# Reading a nanobody interface with coenzyme PQQ synthesis protein D

The target is coenzyme PQQ synthesis protein D from Alphaproteobacteria.

Target sequence: MLSTDIPCLPRGVRLHHDRIRNAWVLLAPERAITLDAVGHAILNEVDGARSFGEITSVLADRYDAPQDQIQKDSAGFLDALRSRRFLDVSE

Starting nanobody, numbered sequentially rather than by an antibody scheme: QLQLVESGGGLVQAGGSLRLSCTASGSTWAMGWFRQGPGKEREFVAVINKLWSSLYYVDSVKGRFTISRDNAKNTLYLQMNSLKSEDTAVYYCAALRIGTIEPLYWGKGTRVTVSS

Folding the sequences together gives this model.
Amino acid sequence: MLSTDIPCLPRGVRLHHDRIRNAWVLLAPERAITLDAVGHAILNEVDGARSFGEITSVLADRYDAPQDQIQKDSAGFLDALRSRRFLDVSE
Amino acid sequence: QLQLVESGGGLVQAGGSLRLSCTASGSTWAMGWFRQGPGKEREFVAVINKLWSSLYYVDSVKGRFTISRDNAKNTLYLQMNSLKSEDTAVYYCAALRIGTIEPLYWGKGTRVTVSS
């Protein structure tokens, strides 16, 4: 994941709040990933329009955290989702 | 391979308290607790992330259980208060896939029995 990459959710993939379990879930047609608070926070900023660099700047500011650590953790998470086909990336 | 060792399980009366521990053989980003009750599948209980200090609990334990972490000792804790008979289970420590509650590595488990 490069700073200029633009992450987006593929068609049929959406962020869903399971009110019964009080949990955020990344849903796809035949599978789902239950997110923790960090995974939810990152995906909540993914809109198909902002670059990875813009997203990580917002997260670093919001969580008062080192930017390079936010970039590393968010890249690891989003790259894992990309390889599992839960995320698309344009450049 | 990452190794996880739980301890602190035992027999306790309903309304009582226990503190579980899990020592990891190395540093990991997210750790959590799962449990498997009699005749049930393993279910999520709580997670804590090293960065962001974020916590997440299943609704049935909110307000009663507290997850915490000592990064210097690579040790995860679960403080269990106001225990109920439905909390009876084998409790498992897990290292989780980043940003999720999906386990990558498991401990061997520690048994908790809550008597009425």
């Amino acid at each position: 994941m490069l700073s200029t990459d633009i992450p987006c959710l593929p068609r049929g993939v959406r962020l869903h709040h399971d009110r019964i379990r009080n949990a955020w879930v990344l849903l796809a047609p035949e599978r789902a990933i239950t997110l923790d608070a960090v995974g939810h926070a990152i995906l909540n900023e993914v809109d198909g329009a902002r670059s990875f660099g813009e997203i990580t700047s917002v997260l670093a500011d919001r969580y008062d955290a080192p930017q390079d650590q936010i970039q590393k953790d968010s890249a690891g998470f989003l790259d894992a989702l990309r390889s599992r086909r839960f995320l698309d990336v344009s450049e | 391979q990452l190794q996880l060792v739980e301890s602190g399980g035992g027999l306790v009366q309903a309304g009582g308290s226990l503190r579980l521990s899990c020592t990891a053989s190395g540093s990991t980003w997210a750790m959590g607790w799962f449990r498997q009750g009699p005749g049930k599948e393993r279910e999520f209980v709580a997670v804590i992330n090293k960065l962001w200090s974020s916590l997440y609990y299943v609704d049935s334990v909110k307000g009663r259980f507290t997850i915490s972490r000592d990064n210097a000792k690579n040790t995860l804790y679960l403080q269990m208060n106001s225990l109920k008979s439905e909390d009876t289970a084998v409790y498992y420590c897990a290292a989780l896939r980043i940003g999720t509650i999906e386990p990558l590595y498991w401990g061997k488990g520690t048994r908790v029995t809550v008597s009425s």

Every structure and outcome here is a computed prediction, and none is a laboratory measurement.

## The binder's CDR3 and CDR2 loops

The first candidate carries I98Y in the binder's CDR3, where Ile98 rests against the target's helical residues Asp73 and Phe77. After I98Y, the binder is predicted to hold the target about as tightly as the starting design, which remains the running best. Tyr98 keeps both partners and reaches target Val38, but the added contact brings no evident benefit.

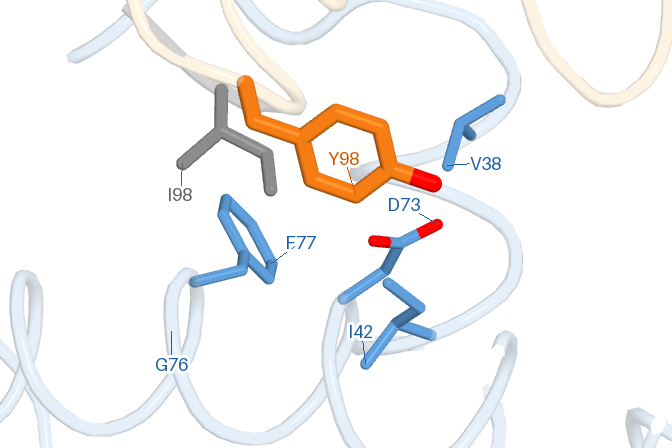
I98Y, with the old side chain gray, the new one orange, and target residues including Val38, Asp73 and Phe77 blue. Here and below, any dashes link polar atoms that lie close in one sampled model; the text follows the consensus of the predictions, so the two can differ.

S54Y enlarges a CDR2 serine that only grazes target Ala37 and Val38. Predicted affinity after S54Y is essentially unchanged, and the serine stays. The ring lies against target Asp36 and Ala37, while binder Tyr56 loses hydrogen bonds to the backbone of target Arg21 and Asn22. Gain and loss may cancel.

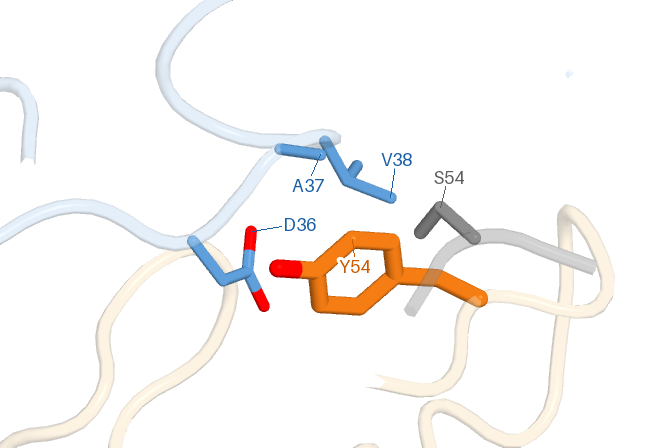
S54Y beside target Asp36, Ala37 and Val38.

T100N replaces the CDR3 threonine that leans on Ile33, in a target strand. With T100N applied, binding is predicted to weaken, and the substitution is dropped. The binder cannot be placed reliably, so its new contacts are unknown. Asparagine lacks threonine's methyl group and is probably too polar a partner for isoleucine.

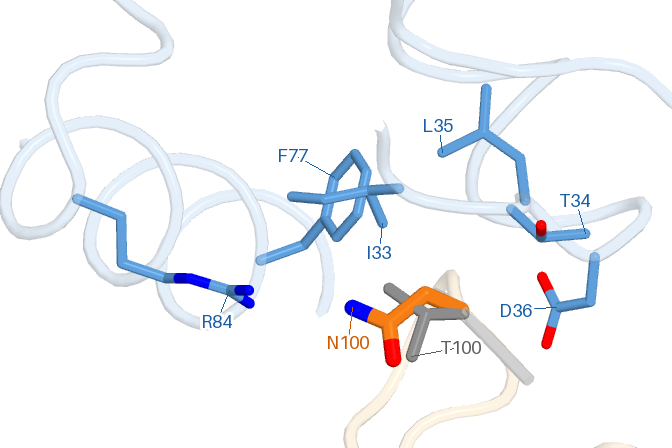
T100N with target Ile33 through Asp36, Phe77 and Arg84.

I101F alters a binder residue that touches target Thr34 and shares a backbone hydrogen bond with it. After I101F, the modelled grip is about as tight as that of the running best, which keeps its isoleucine. Phe101 preserves the bond and spreads onto target Leu35 and Asp36. The backbone pairing, available to either residue, may matter more than side-chain size.

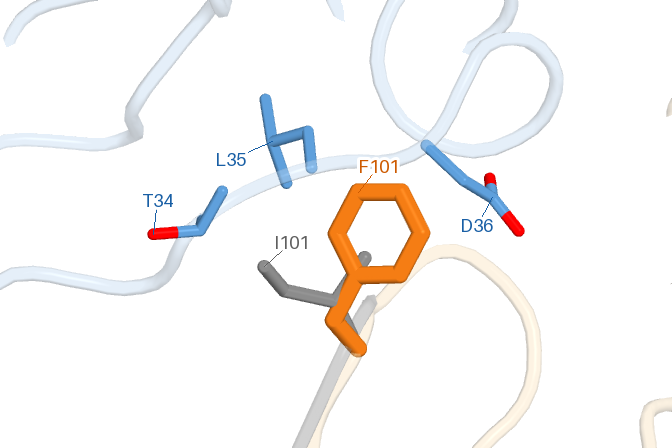
I101F alongside target Thr34, Leu35 and Asp36.

R97Y removes a binder arginine that sits near another positive charge, target Arg84. Computed affinity after R97Y stays about level, so the running best stands. Tyr97 only brushes Arg84. Removing a like charge might be expected to help, but flexible arginines in water may repel each other only weakly.

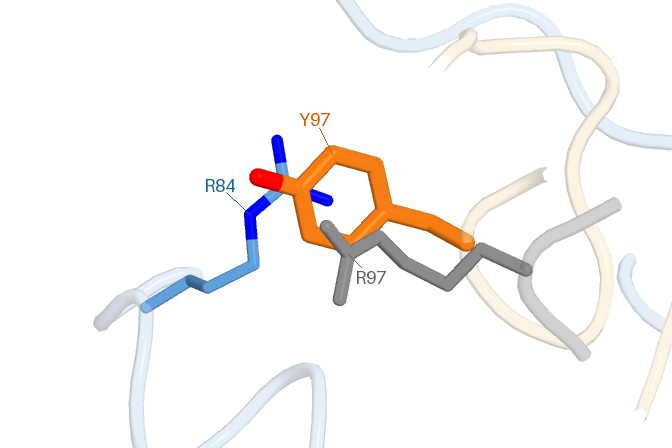
R97Y near target Arg84.

S54I returns to the binder serine lying lightly against target Ala37 and Val38. With S54I applied, predicted binding is maintained, and the substitution is not kept. Ile54 settles against both residues and target Tyr63, while binder Trp52 gains a hydrogen bond to target Asp73. As with tyrosine, extra packing here seems to count for little.

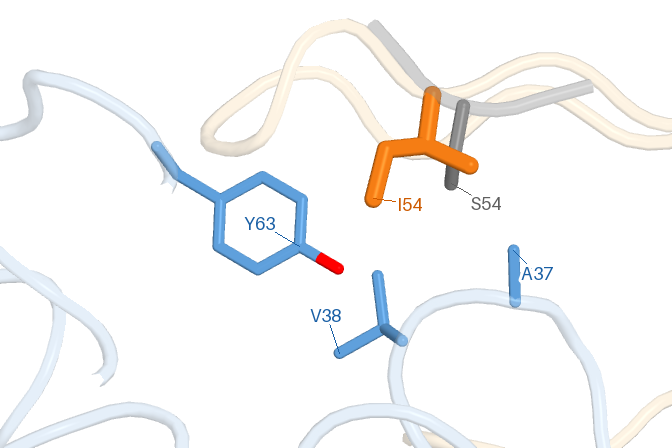
S54I with target Ala37, Val38 and Tyr63.

Y56V shortens the binder tyrosine that touches target Ala23 and hydrogen bonds to the backbone of target Arg21, Asn22 and Ala23. After Y56V, the binder is expected to hold on about as tightly as the running best, which stays in place. Val56 makes no lasting target contact, suggesting that those bonds are dispensable in this design.

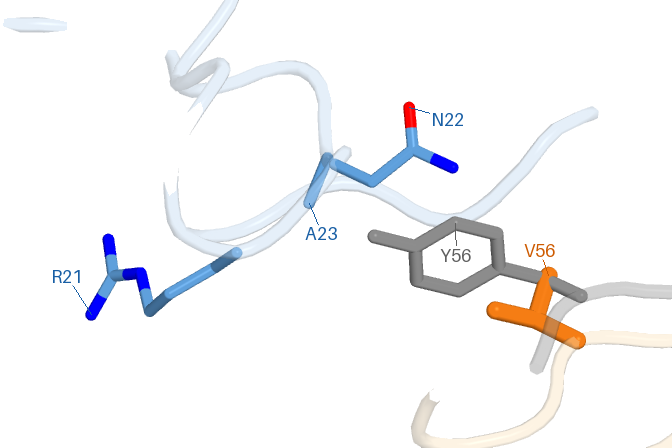
Y56V with target Arg21, Asn22 and Ala23.

R97Q puts a neutral, polar side chain in place of the binder arginine near target Arg84. Predicted affinity after R97Q is much the same, and arginine is retained. Gln97 makes only glancing contact with target Ala80. Together with R97Y, this suggests that the neighboring positive charges cost little.

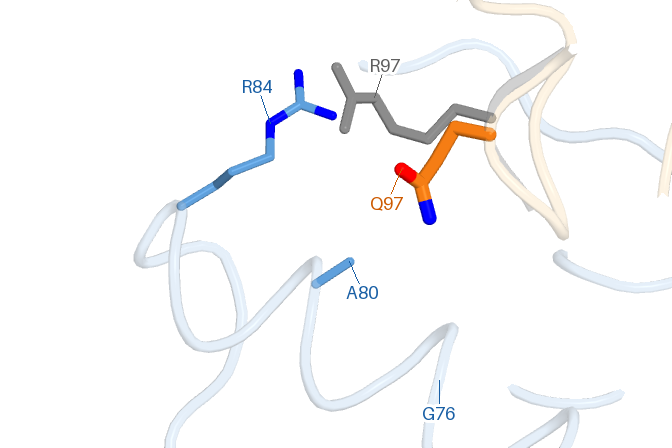
R97Q with target Gly76, Ala80 and Arg84.

T100L exchanges the binder threonine on target Ile33 for a larger, nonpolar residue. With T100L applied, predicted binding is enhanced, and this candidate becomes the running best. Leu100 keeps Ile33 and reaches target Phe77, bridging a strand and a helix, while binder Trp52 gains a hydrogen bond to target Asp73. A hydrophobic patch would explain why leucine helps where asparagine hurts.

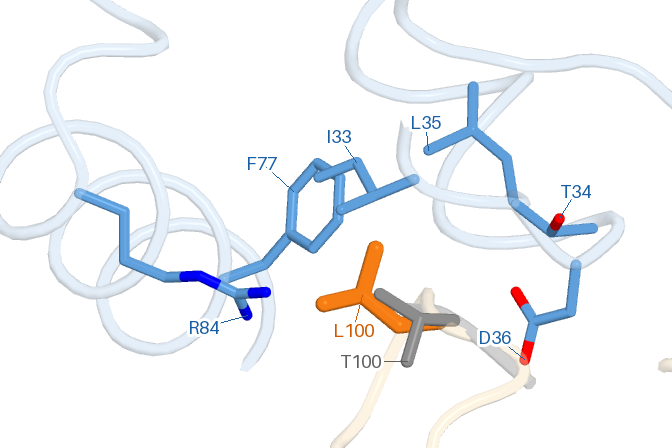
T100L among target residues including Ile33, Leu35 and Phe77.

G99K, made with Leu100 in place, adds a long, charged side chain to the binder glycine whose backbone hydrogen bonds to that of target Asp36. After G99K, the binder is predicted to hold on far more loosely than the running best, so glycine stays. No dependable bound arrangement emerges. The backbones probably approach too closely to leave room for lysine.

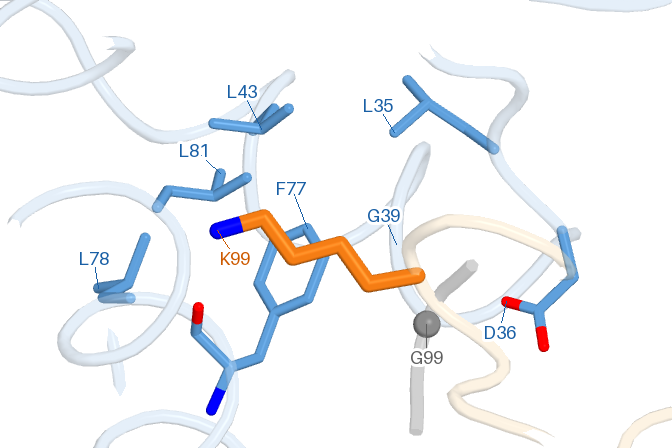
G99K laid onto the earlier design's pose, with target residues including Leu35, Asp36, Phe77 and Leu81.

## Around the target's Asp36 and Arg84

L55T changes a CDR2 leucine that has no persistent contact with the target. Predicted affinity after L55T is improved, making T100L+L55T the running best. Thr55 merely skims target Ala37, though neighboring binder Tyr56 now rests on target Asp36. The effect may be indirect, through the seating of the loop, since threonine's own contact hardly explains it.

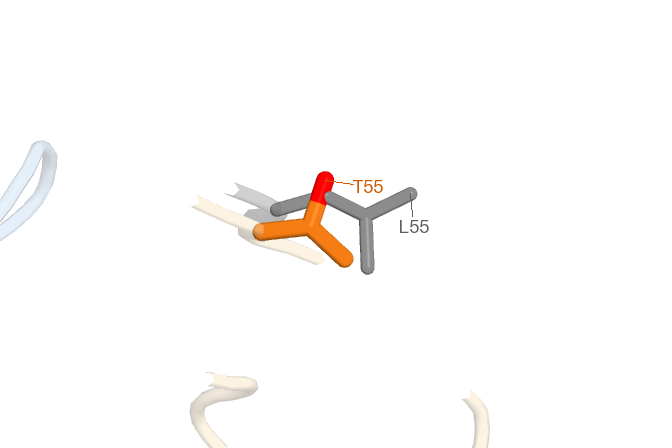
L55T, with no target residue close enough to be drawn.

I98Y comes up again on this new background, where binder Ile98 still meets target Asp73 and Phe77. With I98Y applied, modelled binding is reduced, and isoleucine stays. Tyr98 again reaches target Val38, but binder Trp52 loses target Asp73, and binder Tyr56 loses target Asp36. The bulkier ring seems to disturb contacts that the starting design lacks, which could explain why it is tolerated there.

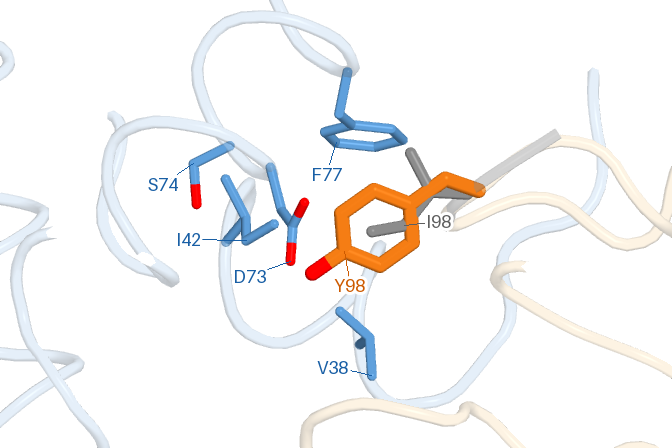
I98Y with target Val38, Ile42, Asp73, Ser74 and Phe77.

N49D places a negative charge on the CDR2 residue that hydrogen bonds to target Asp36 and touches target Val38. After N49D, the computed hold is far looser than that of the running best, and the candidate is set aside. Asp49 keeps Val38 but loses the bond. Aspartate lacks asparagine's hydrogen bond donor and probably repels Asp36 as well.

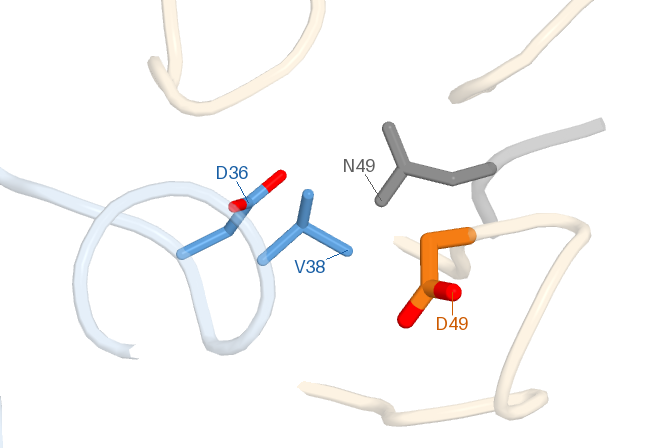
N49D beside target Asp36 and Val38.

E102T replaces the CDR3 glutamate that forms a salt bridge with target Arg84. Predicted affinity after E102T is sharply reduced, so glutamate remains. The binder's position becomes uncertain. Threonine is short and uncharged, and its inability to form the salt bridge is the likely cause.

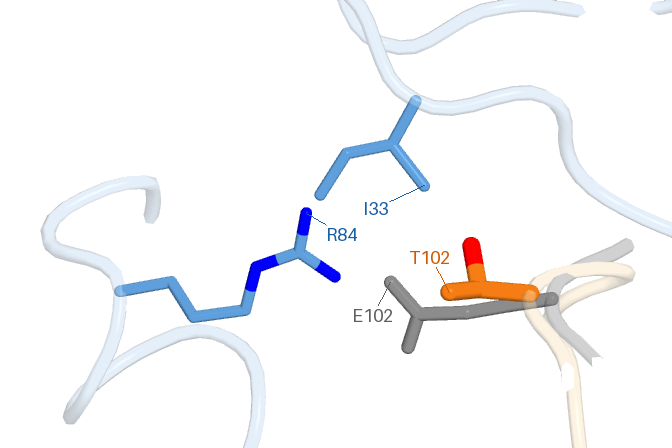
E102T with target Ile33 and Arg84.

## CDR1 and CDR2 against the target's helices

W52G strips away a binder ring that contacts target Val38, Ile42, Leu59, Tyr63, Ile70 and Asp73, with a hydrogen bond to the last. With W52G applied, binding is predicted to be maintained, and the running best keeps its tryptophan. Gly52 has no stable partner, and the binder shifts. Its CDR1 residue Trp29 now covers Val38 and Ile70 and hydrogen bonds to Asp73, apparently standing in for the missing ring.

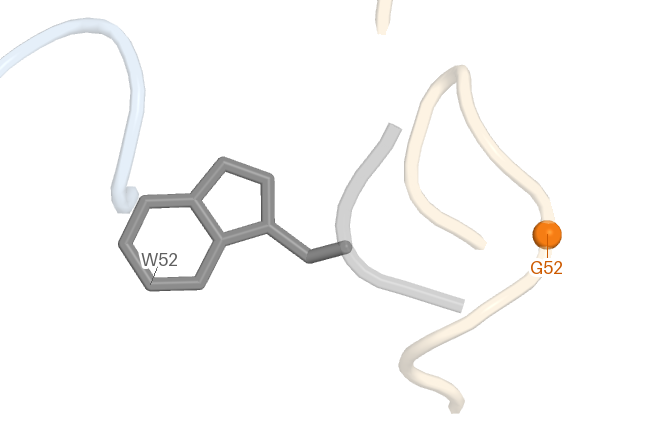
W52G, with the old binder laid onto the new pose and no target residue near enough to draw.

W29E puts an acid in place of binder Trp29, which lies against target Lys72 in the running best. After W29E, the binder is predicted to hold on far more tightly, and T100L+L55T+W29E becomes the running best. Glu29 sits near the like charge of target Asp73, so its own contacts do not explain the gain. Binder Leu51 now reaches target Ile70 and Asp73, while binder Trp52 trades target Ile42 and Asp73 for Ala41. Removing the bulky ring may let CDR2 settle better.

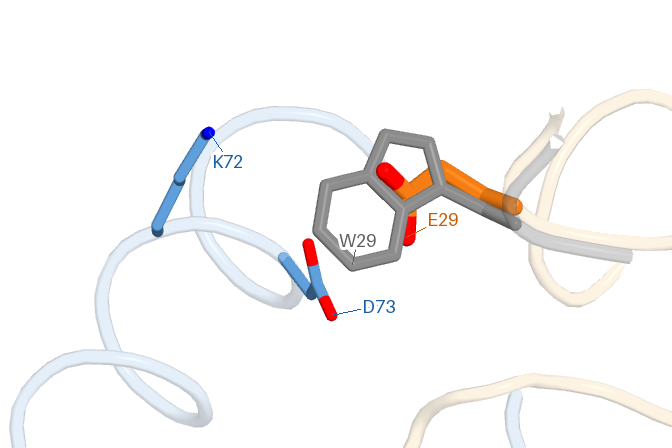
W29E near target Lys72 and Asp73.

W52G is now repeated with Glu29 present, removing a binder ring that touches target Val38, Ala41, Tyr63 and Ile70. Computed affinity after W52G is greatly reduced, and Trp52 is retained. Glycine again finds no steady partner, and binder Asn49 loses target Asp36 and Val38, as it does in the earlier W52G candidate. The likely difference is that no tryptophan remains at position 29 to compensate. A neutral substitution can therefore conceal an important position.

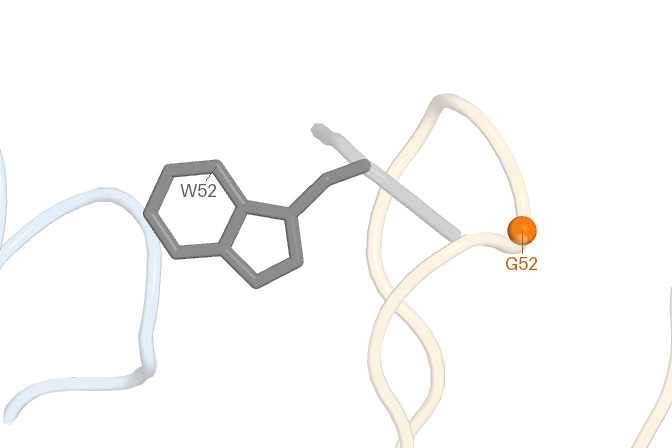
W52G, showing the old binder superimposed on the new pose, with no target residue within drawing range.

## The flanks of CDR2

V47K introduces a positive charge where binder Val47 rests against target Asp36. With V47K applied, predicted binding is much weaker, and valine stays. Lys47 keeps the contact and adds a salt bridge to Asp36, while binder Leu51 loses target Asp73 and binder Tyr56 loses its bond to target Asn22. The contacts give no clear explanation, though crowding or partial burial of the charge may outweigh the bridge.

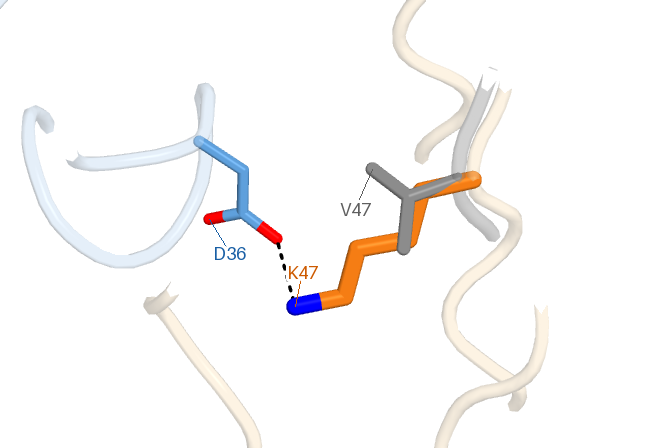
V47K beside target Asp36.

Y56R replaces the binder tyrosine that now lies on target Asp36 and Ala37 and hydrogen bonds to the backbone of target Asn22. After Y56R, the binder is expected to hold on far more loosely than the running best, and the substitution is dropped. Arg56 keeps the bond but moves onto target Ala23, and binder Val47 loses Asp36. Because valine is tolerated here in the starting design, the cause may be arginine's length and charge, or a greater reliance on tyrosine in this background.

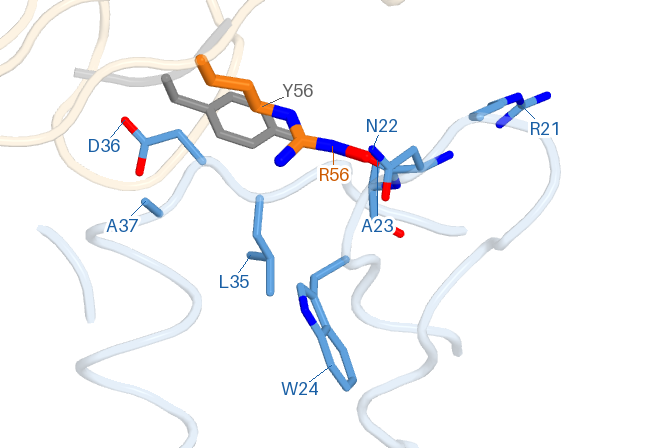
Y56R with target residues including Asn22, Ala23, Asp36 and Ala37.

## The interface as a whole

The best design overall is T100L+L55T+W29E. It is predicted to bind far better than the start, and its interface is modelled with confidence.

Final sequence: QLQLVESGGGLVQAGGSLRLSCTASGSTEAMGWFRQGPGKEREFVAVINKLWSSTYYVDSVKGRFTISRDNAKNTLYLQMNSLKSEDTAVYYCAALRIGLIEPLYWGKGTRVTVSS

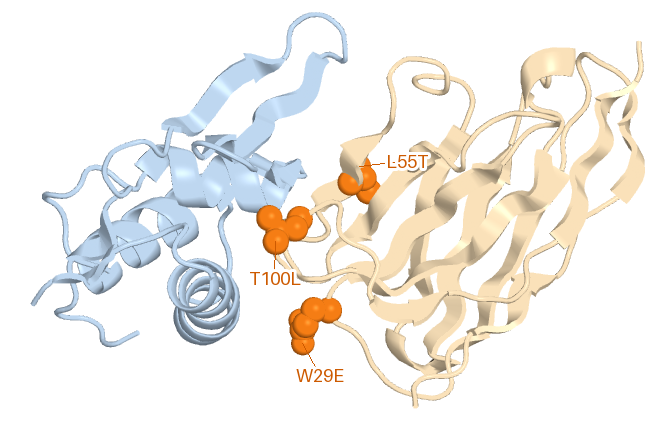
The whole final complex, with the target pale blue, the binder pale orange, and side chains that differ from the start as orange spheres.

In the binder's CDR3, the predictions favor close backbone pairing of Gly99 with target Asp36 and of residue 101, isoleucine or phenylalanine, with target Thr34. They also favor aliphatic side chains nearby: Ile98 against target Phe77, and Leu100 across target Ile33, Phe77 and Leu81. Binder Glu102 supplies the negative charge for target Arg84.

In CDR2, they favor a neutral hydrogen bond donor, Asn49, facing target Asp36, with hydrophobic Leu51 and Trp52 against the target's helices. Threonine at binder position 55 and glutamate at 29 are preferred, probably for indirect reasons, while the substitutions tried at 54 and 97 make little difference.

The predictions argue against lysine at binder position 99, asparagine at 100, aspartate at 49 and threonine at 102. In the later backgrounds they also disfavor tyrosine at 98, lysine at 47, arginine at 56, and removing Trp52 once Trp29 is gone. Although target Asp36 is acidic, the favored side chains around it are uncharged ones that pack against it or donate a hydrogen bond.